Designing a nanobody against a bacterial acyl carrier protein

Target, a bacterial acyl carrier protein: MTVLNETTIRSALRAFIMESFLFGNTEQAFDDSDSFMENGIVDSTGILELISFIEEQYNIQIDDEELIPENLDSINNLVSFIARKTAKMG

Starting nanobody: QVQLVESGGGLVQPGGSLRLSCAASGITFSKYTMGWYRQAPGKQRELVARSPRRLGPIYADSVKGRFTISRDNDKSTVYLQMNSLKPEDTAVYYCNIMEFNPTGFTIPESWGQGTQVTVSS

Predicted complex (target, then binder):
């Protein structure tokens, strides 16, 4: 039982996105594959908040060259990225 | 080149209403996320409302139930209807447009010049 379980990671990310960027608007539906940027879920400040949340929650450091949509721009991208970053730590 | 022109600001009494407009040019309006932000003196600019391309409107907690964002794609215009205005709503209101950056995890934004809203007896 670890924080790194994929189901637990998805739940935490969904909760964070809902509260921080959708302001608890439960009528907003988004899929784990939906682009945060293309769908207007985050603004430029929100990107910084998202990065900070992930670094603190999972004890990782996101390097400048890792700040790309393929790593960060959806729940699915984030889950895969976190798994890769935490596997290297272990 | 994107250009955004806000209008509709002014002085209003507490409890009153205003409707802000933001006319956009130089873009295919329906493809973009549009938003309203505000900045009071000495404070950071904050989100008021956002009209995402594919999601329903998003509102800051402080304005939910009082403000409504809408868009008219035929007129390339986004609106902010502000009802039940309070003194703490006093700020410069900015229209913005957010673009997708396919090569980096950043959001290029374009801003209008702002329109002043003052809520005062």
């Amino acid at each position: 039982m670890t924080v790194l379980n994929e189901t637990t990671i998805r739940s935490a990310l969904r909760a964070f996105i809902m509260e921080s960027f959708l302001f608890g608007n439960t009528e907003q539906a988004f899929d784990d594959s939906d682009s945060f940027m293309e769908n207007g879920i985050v603004d430029s400040t929100g990107i910084l908040e998202l990065i900070s949340f992930i670094e603190e929650q999972y004890n990782i450091q996101i390097d400048d060259e890792e700040l790309i949509p393929e790593n960060l721009d959806s729940i699915n991208n984030l889950v895969s990225f976190i798994a890769r970053k935490t596997a290297k730590m272990g | 080149q994107v250009q955004l022109v806000e209008s509709g600001g002014g002085l209003v009494q507490p409890g009153g209403s205003l409707r802000l407009s933001c006319a956009a040019s130089g873009i295919t309006f329906s493809k973009y996320t549009m938003g309203w932000y505000r900045q009071a003196p000495g404070k950071q600019r904050e989100l008021v409302a956002r009209s995402p391309r594919r999601l329903g409107p998003i509102y800051a907690d402080s304005v939910k139930g009082r403000f409504t964002i809408s868009r008219d794609n035929d007129k390339s215009t986004v609106y902010l209807q502000m009802n039940s205005l309070k003194p703490e709503d006093t700020a410069v209101y900015y229209c913005n447009i957010m673009e997708f950056n396919p090569t980096g995890f950043t959001i290029p934004e374009s801003w209008g010049q702002g329109t002043q809203v003052t809520v005062s007896s």

The site on the target includes a loop bearing Phe23 and Gln28, a stretch from Met37 to Asp43, the helix that follows from Ser44, and a patch from Leu67 to Asp73. It mixes hydrophobic side chains with acidic ones. The nanobody's CDR2 lies against the first loop and Asn39 to Asp43, while CDR3 covers Met37, the helix and the patch beyond. Nanobody residues are numbered sequentially along the chain, not by an antibody scheme.

All structures and binding effects here come from computation, with no measurement behind them. Each trial changes the nanobody and is compared with the baseline, the best design so far.

Trial 1. What does T106W, in CDR3, do to the starting design? Prediction: it is harmful. Thr106 only brushes the target's Met37 and Ile47, and with tryptophan there the complex has no reliable modelled arrangement. That leaves no new contacts to explain the result, and the baseline stands.

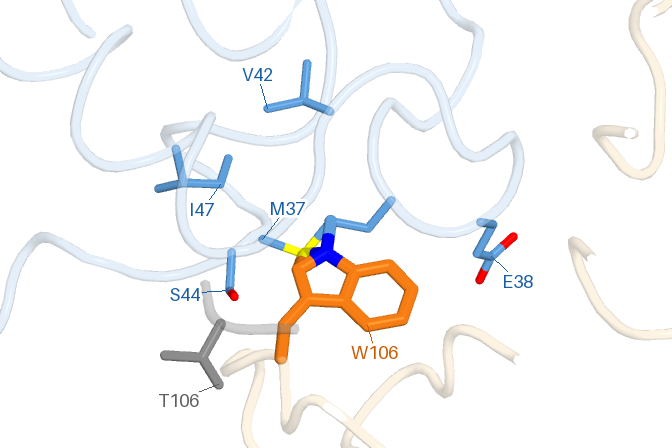
T106W near the target's Met37, Ser44 and Ile47, with the old side chain gray, the new one orange and target residues blue. In every panel, a dashed line is a polar contact in that particular model; the discussion ignores those that don't recur across predictions.

Trial 2. How does L55N, in CDR2, affect binding? Prediction: binding is reduced. Leu55 rests against the target's Asn39 and Ile41, whereas the asparagine variant cannot be placed with confidence. A polar amide is probably a poor substitute for a hydrocarbon side chain beside Ile41. Leucine stays.

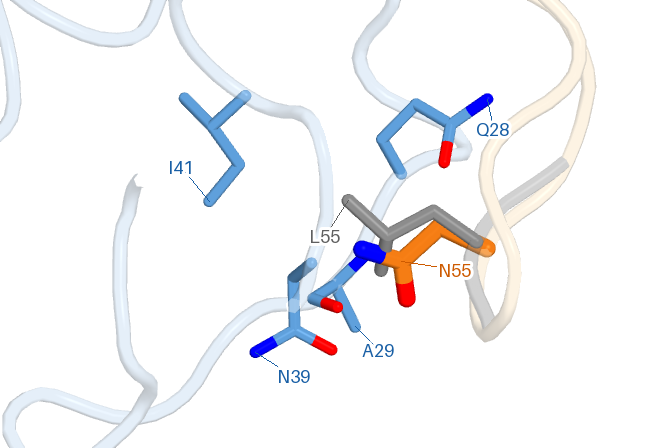
L55N, laid onto the earlier design's pose, with the target's Gln28, Asn39 and Ile41.

Trial 3. What follows from L55G/N101F, in CDR2 and CDR3? Prediction: the pair destabilizes the complex. Glycine removes the side chain that meets the target's Asn39 and Ile41, and phenylalanine adds bulk where Asn101 grazes Met37 and Pro69. No dependable pose emerges, so either replacement could be responsible, and neither is kept.

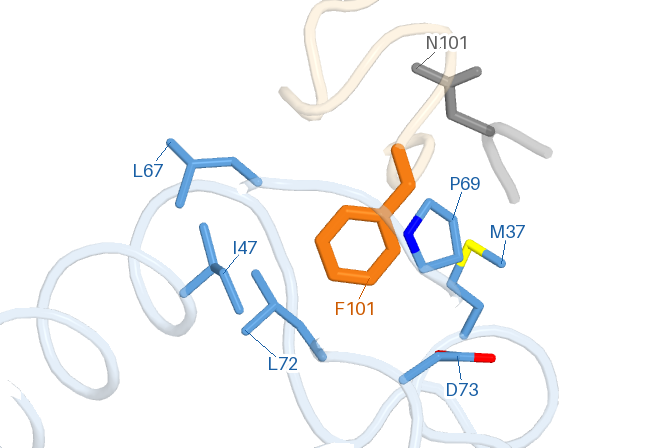
N101F with the target's Met37, Leu67 and Pro69.

Trial 4. And R50Q, in CDR2? Prediction: it is deleterious. Arg50 forms a salt bridge with the target's Asp43. Glutamine can hydrogen-bond but is shorter and uncharged, and the variant's position on the target is uncertain. Losing the charge pair is the likely cause, and Arg50 remains.

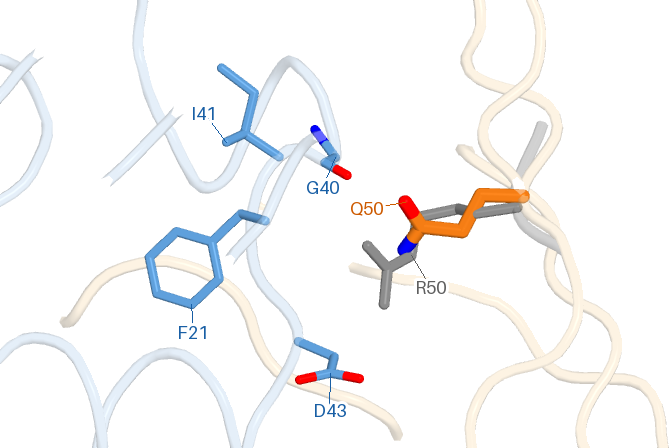
R50Q, laid onto the earlier design's pose, with the target's Gly40, Ile41 and Asp43.

Trial 5. What comes of G104V, in CDR3? Prediction: it is beneficial. Gly104 lightly touches the target's Met37, Leu67 and Pro69, and valine just as lightly touches Met37 and Pro69. The contacts do not explain the gain, though a branched residue may restrict the loop's flexibility. Val104 enters the baseline.

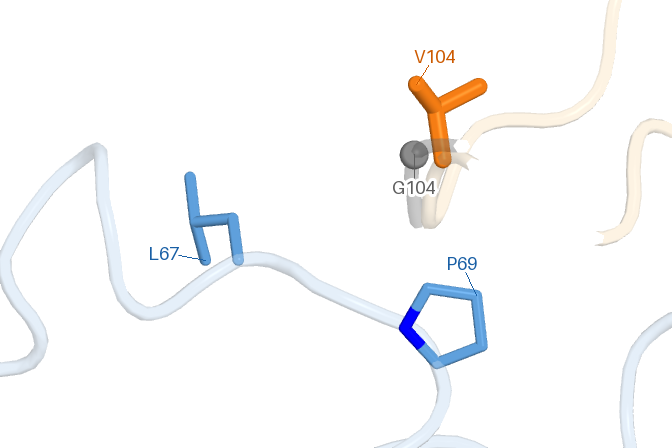
G104V with the target's Leu67 and Pro69.

Trial 6. Does F100Y, in CDR3, change anything? Prediction: binding is improved. Both rings lie against the target's Met37 and Glu38. The added hydroxyl may suit this partly polar surface, but no new hydrogen bond appears to confirm that. Tyr100 is carried forward.

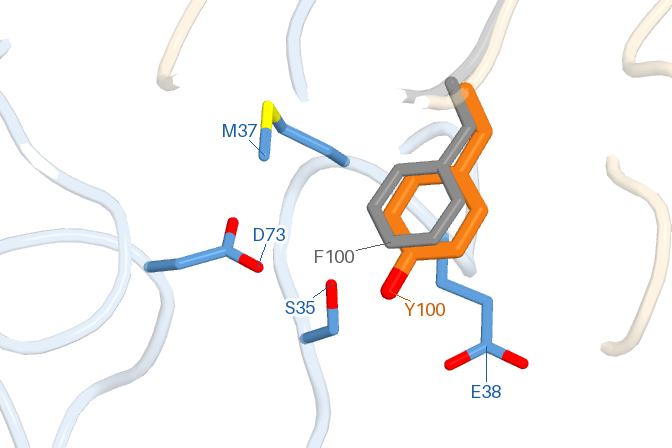
F100Y with the target's Ser35, Met37, Glu38 and Asp73.

Trial 7. How does the CDR3 pair T103Y/E109M fare? Prediction: it is harmful. Position 103 skims the target's Pro69 as either residue. Glu109 sits near the like-charged Asp43 but hydrogen-bonds to Ser44, while methionine simply rests against both. The lost bond may outweigh the relief from repulsion, although the tyrosine could also be at fault. The baseline is unchanged.

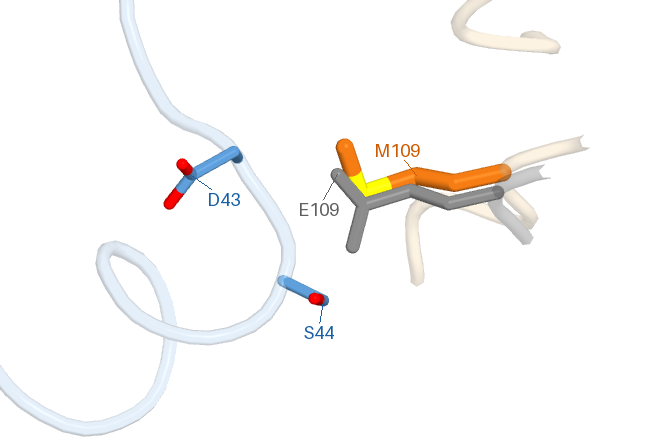
E109M with the target's Asp43 and Ser44.

Trial 8. What about R50T/Y100R, in CDR2 and CDR3? Prediction: the complex is strongly destabilized. In the baseline, Arg50 pairs with the target's Asp43 and bonds to the Gly40 backbone, and Tyr100 covers Met37 and Glu38. The variant gives up both the arginine and the ring, and has no trustworthy pose. A new positive charge at position 100 apparently cannot compensate, even on this acidic surface. Both replacements are dropped.

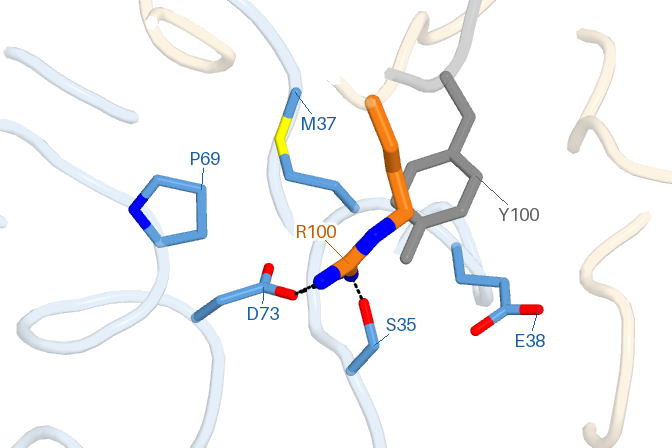
Y100R with the target's Met37, Glu38 and Asp73.

Trial 9. What is the effect of L55I, in CDR2? Prediction: it is essentially neutral. Leucine's packing against the target's Asn39 and Ile41 gives way to lighter contacts spread over those two, Leu22, Gln28 and Ala29. Set beside asparagine and glycine, this suggests that hydrophobic bulk matters here more than exact shape. The baseline keeps leucine.

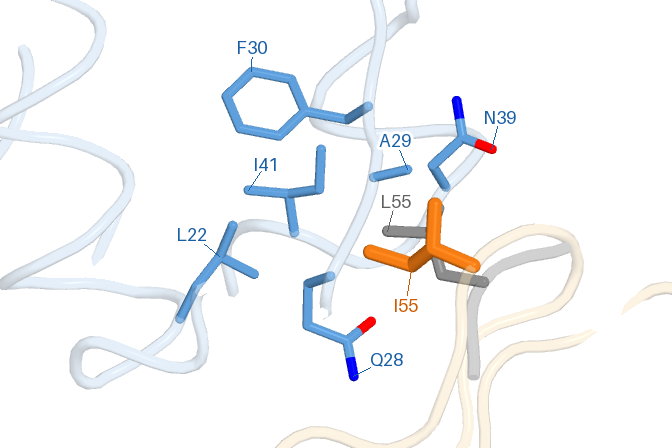
L55I with the target's Leu22, Gln28, Ala29, Asn39 and Ile41.

Trial 10. What happens with L55I/T106W, in CDR2 and CDR3? Prediction: the pair stabilizes the complex. Ile55 lightly meets the target's Gln28, Asn39 and Ile41, and the nanobody's Thr33 loses its packing on Gly40. Trp106 now lies against Ser44 and Ile47, on a helix that threonine hardly reaches. Since L55I alone is predicted to be neutral, the tryptophan probably supplies the gain. Its opposite result in trial 1 suggests a dependence on Val104, Tyr100 or Ile55, all absent there. Both replacements join the baseline.

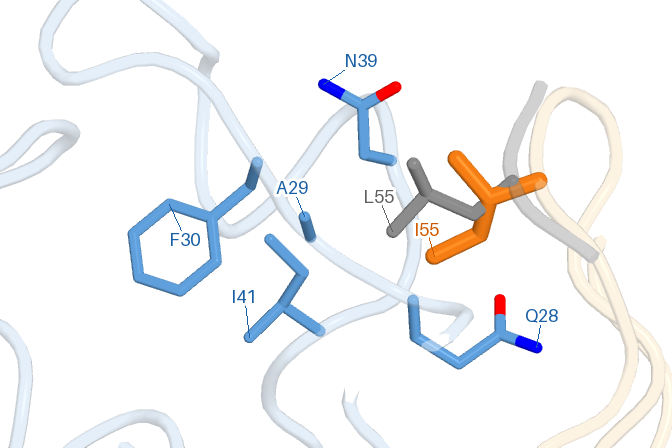
L55I with the target's Gln28, Asn39 and Ile41.

Trial 11. Where does T33A/M98L, in CDR1 and CDR3, lead? Prediction: it is helpful. Ala33 settles against the target's Gly40, which threonine only brushes in the baseline, and Leu98 keeps methionine's contact with Asp43 but not with Gly40. In CDR2, Pro52 now meets the target's Ile41, and Arg53 hydrogen-bonds to the backbone of Glu38 and Asn39. More compact side chains may let this stretch of the target approach more closely, but the credit cannot be divided. Both are retained.

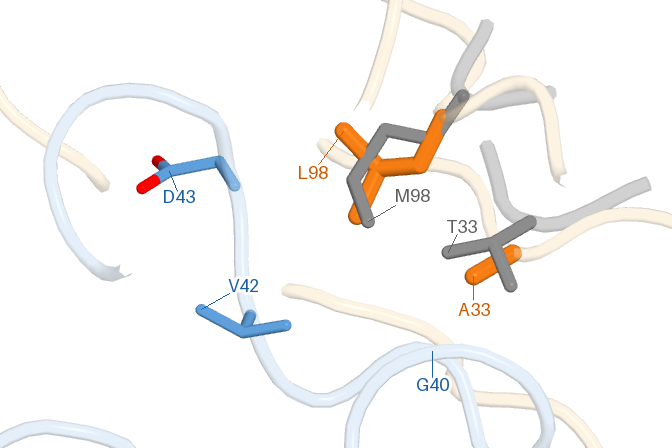
M98L and T33A with the target's Gly40, Val42 and Asp43.

Trial 12. What does A33T/W106S, in CDR1 and CDR3, do? Prediction: binding is reduced. Position 33 rests on the target's Gly40 either way, but serine merely grazes Met37 and Ile47, where tryptophan covers Ser44, Ile47 and Leu48. The nanobody's Glu109 gains packing on Ser44, while Arg50 and Pro52 lose their contacts with Ile41, and Arg53 its bond to Glu38. The missing ring is a plausible cause, though it is not isolated here. The baseline holds.

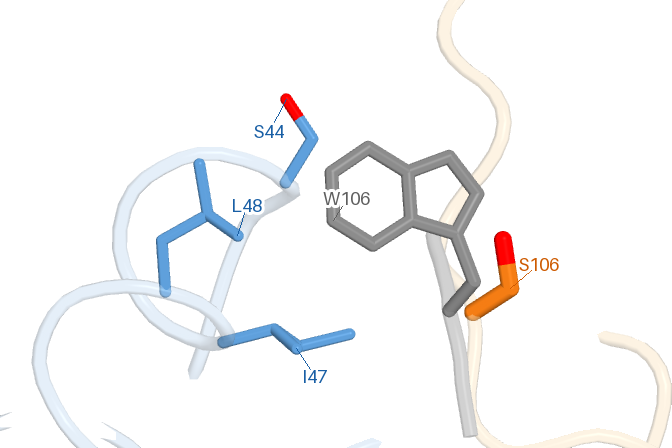
W106S with the target's Ser44, Ile47 and Leu48.

Trial 13. How does R50T/N101R, in CDR2 and CDR3, turn out? Prediction: it is severely deleterious. Arg50 holds the target's Asp43 and the Ile41 backbone, whereas Asn101 scarcely meets Met37. The variant finds no convincing placement. Arg101 may contribute, but every replacement of Arg50 so far accompanies a predicted loss, which points to the salt bridge. Neither change is adopted.

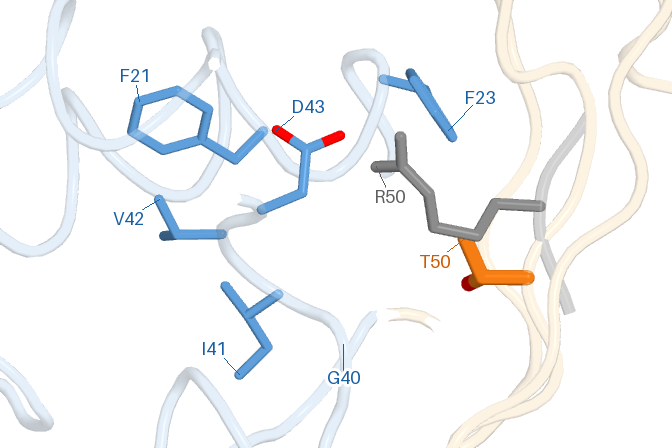
R50T with the target's Gly40, Ile41 and Asp43.

Trial 14. And T103P, in CDR3? Prediction: it destabilizes the complex. Threonine makes glancing contact with the target's Pro69, and proline with Ile68 and Pro69, so the contacts offer little explanation. Proline restricts the backbone and lacks an amide hydrogen, which may disturb the loop. Thr103 stays.

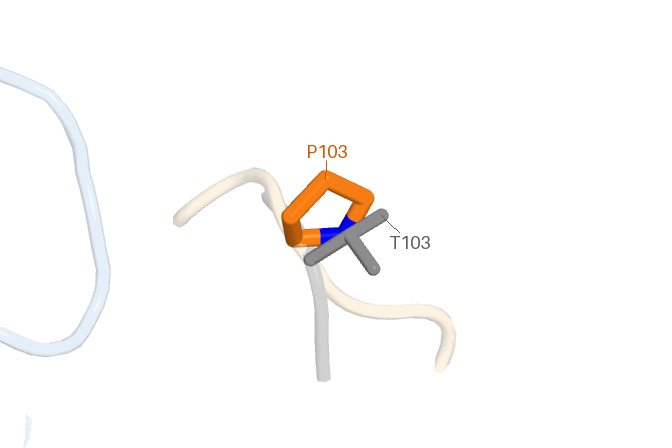
T103P, with no target residue close enough to be drawn.

Trial 15. What results from F105M, in CDR3? Prediction: it is harmful. Phe105 nestles among the target's Met37, Ile47, Leu50, Ile68, Pro69, Leu72 and Asp73. Methionine keeps most of these and adds Leu67, but loses Ile47 and Leu50, and the neighbouring Trp106 no longer packs on the helix. The rigid ring seems both to fill this hydrophobic pocket and to position its neighbour. Phenylalanine is kept.

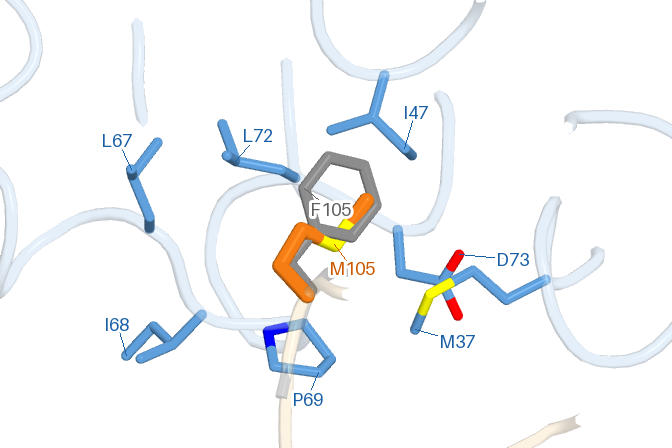
F105M with the target's Met37, Ile47, Ile68, Pro69 and Leu72.

Trial 16. What does W106T, in CDR3, do to this baseline? Prediction: binding is greatly reduced. Packing on the target's Ser44, Ile47 and Leu48 shrinks to faint contact with Met37 and Ile47, and the nanobody's Arg53 loses its bond to the Glu38 backbone. This single replacement isolates the tryptophan, whose broad ring appears important in these surroundings despite trial 1. Trp106 remains.

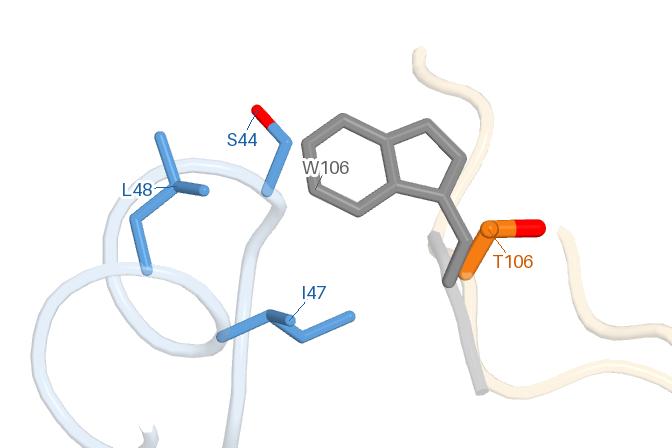
W106T with the target's Ser44, Ile47 and Leu48.

Trial 17. How does P108S, in CDR3, play out? Prediction: it is beneficial. Neither residue makes lasting contact with the target, and the nanobody's Pro52 even loses its packing on Ile41, so contacts do not account for the gain. Serine may allow the loop a more comfortable backbone shape. Ser108 is adopted.

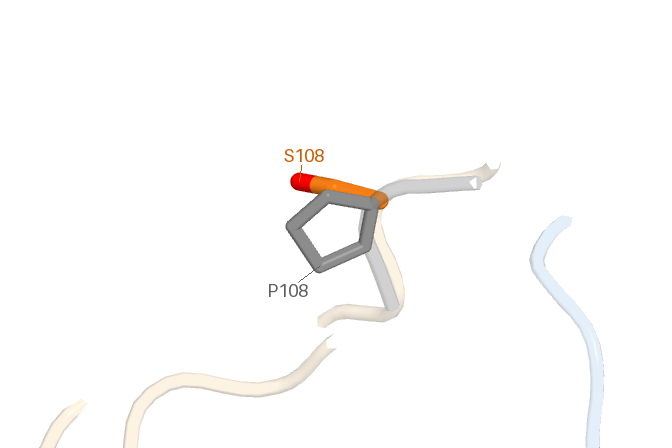
P108S, with no target residue near enough to be shown.

The best design overall carries T33A/L55I/M98L/F100Y/G104V/T106W/P108S. It is predicted to bind far better than the starting nanobody, and its interface is modelled with confidence.

Final nanobody: QVQLVESGGGLVQPGGSLRLSCAASGITFSKYAMGWYRQAPGKQRELVARSPRRIGPIYADSVKGRFTISRDNDKSTVYLQMNSLKPEDTAVYYCNILEYNPTVFWISESWGQGTQVTVSS

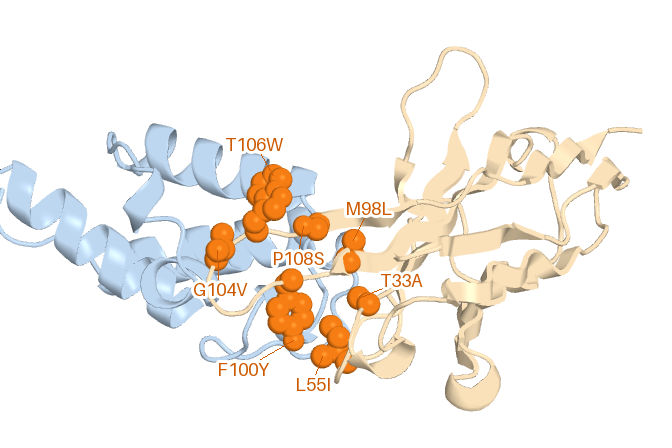
The whole final complex, with the target pale blue, the nanobody pale orange and the side chains that differ from the start as orange spheres.

What does this target want from a binder? The predictions favor a positive charge against the target's Asp43, supplied by the nanobody's Arg50, together with large hydrophobic side chains in CDR3. Phe105 fills the pocket around the target's Met37, Ile47, Leu50 and Leu72, Ile107 packs alongside on Met37, Val42 and Ile47, and Tyr100 covers Met37 and Glu38. Trp106 lies on the helix at Ser44, Ile47 and Leu48, but is favored only once other replacements are in place.

Around this core, the predictions favor leucine or isoleucine at position 55 beside the target's Ile41, the compact Ala33 and Leu98 as a pair near Gly40 and Asp43, and Val104 and Ser108, perhaps for loop shape. The final model also has the nanobody's Glu109 bonded to Ser44, Arg54 paired with Glu38, Tyr37 bonded to Asp43, Leu47 and Ile58 against Phe23, and CDR2 backbone bonds to Asn25, Gln28 and Asn39, though none of these is tested alone. The predictions argue against removing Arg50, putting a polar residue at 55 or proline at 103, trading the ring at 105 for a flexible chain, or shrinking Trp106 once it is seated on the helix.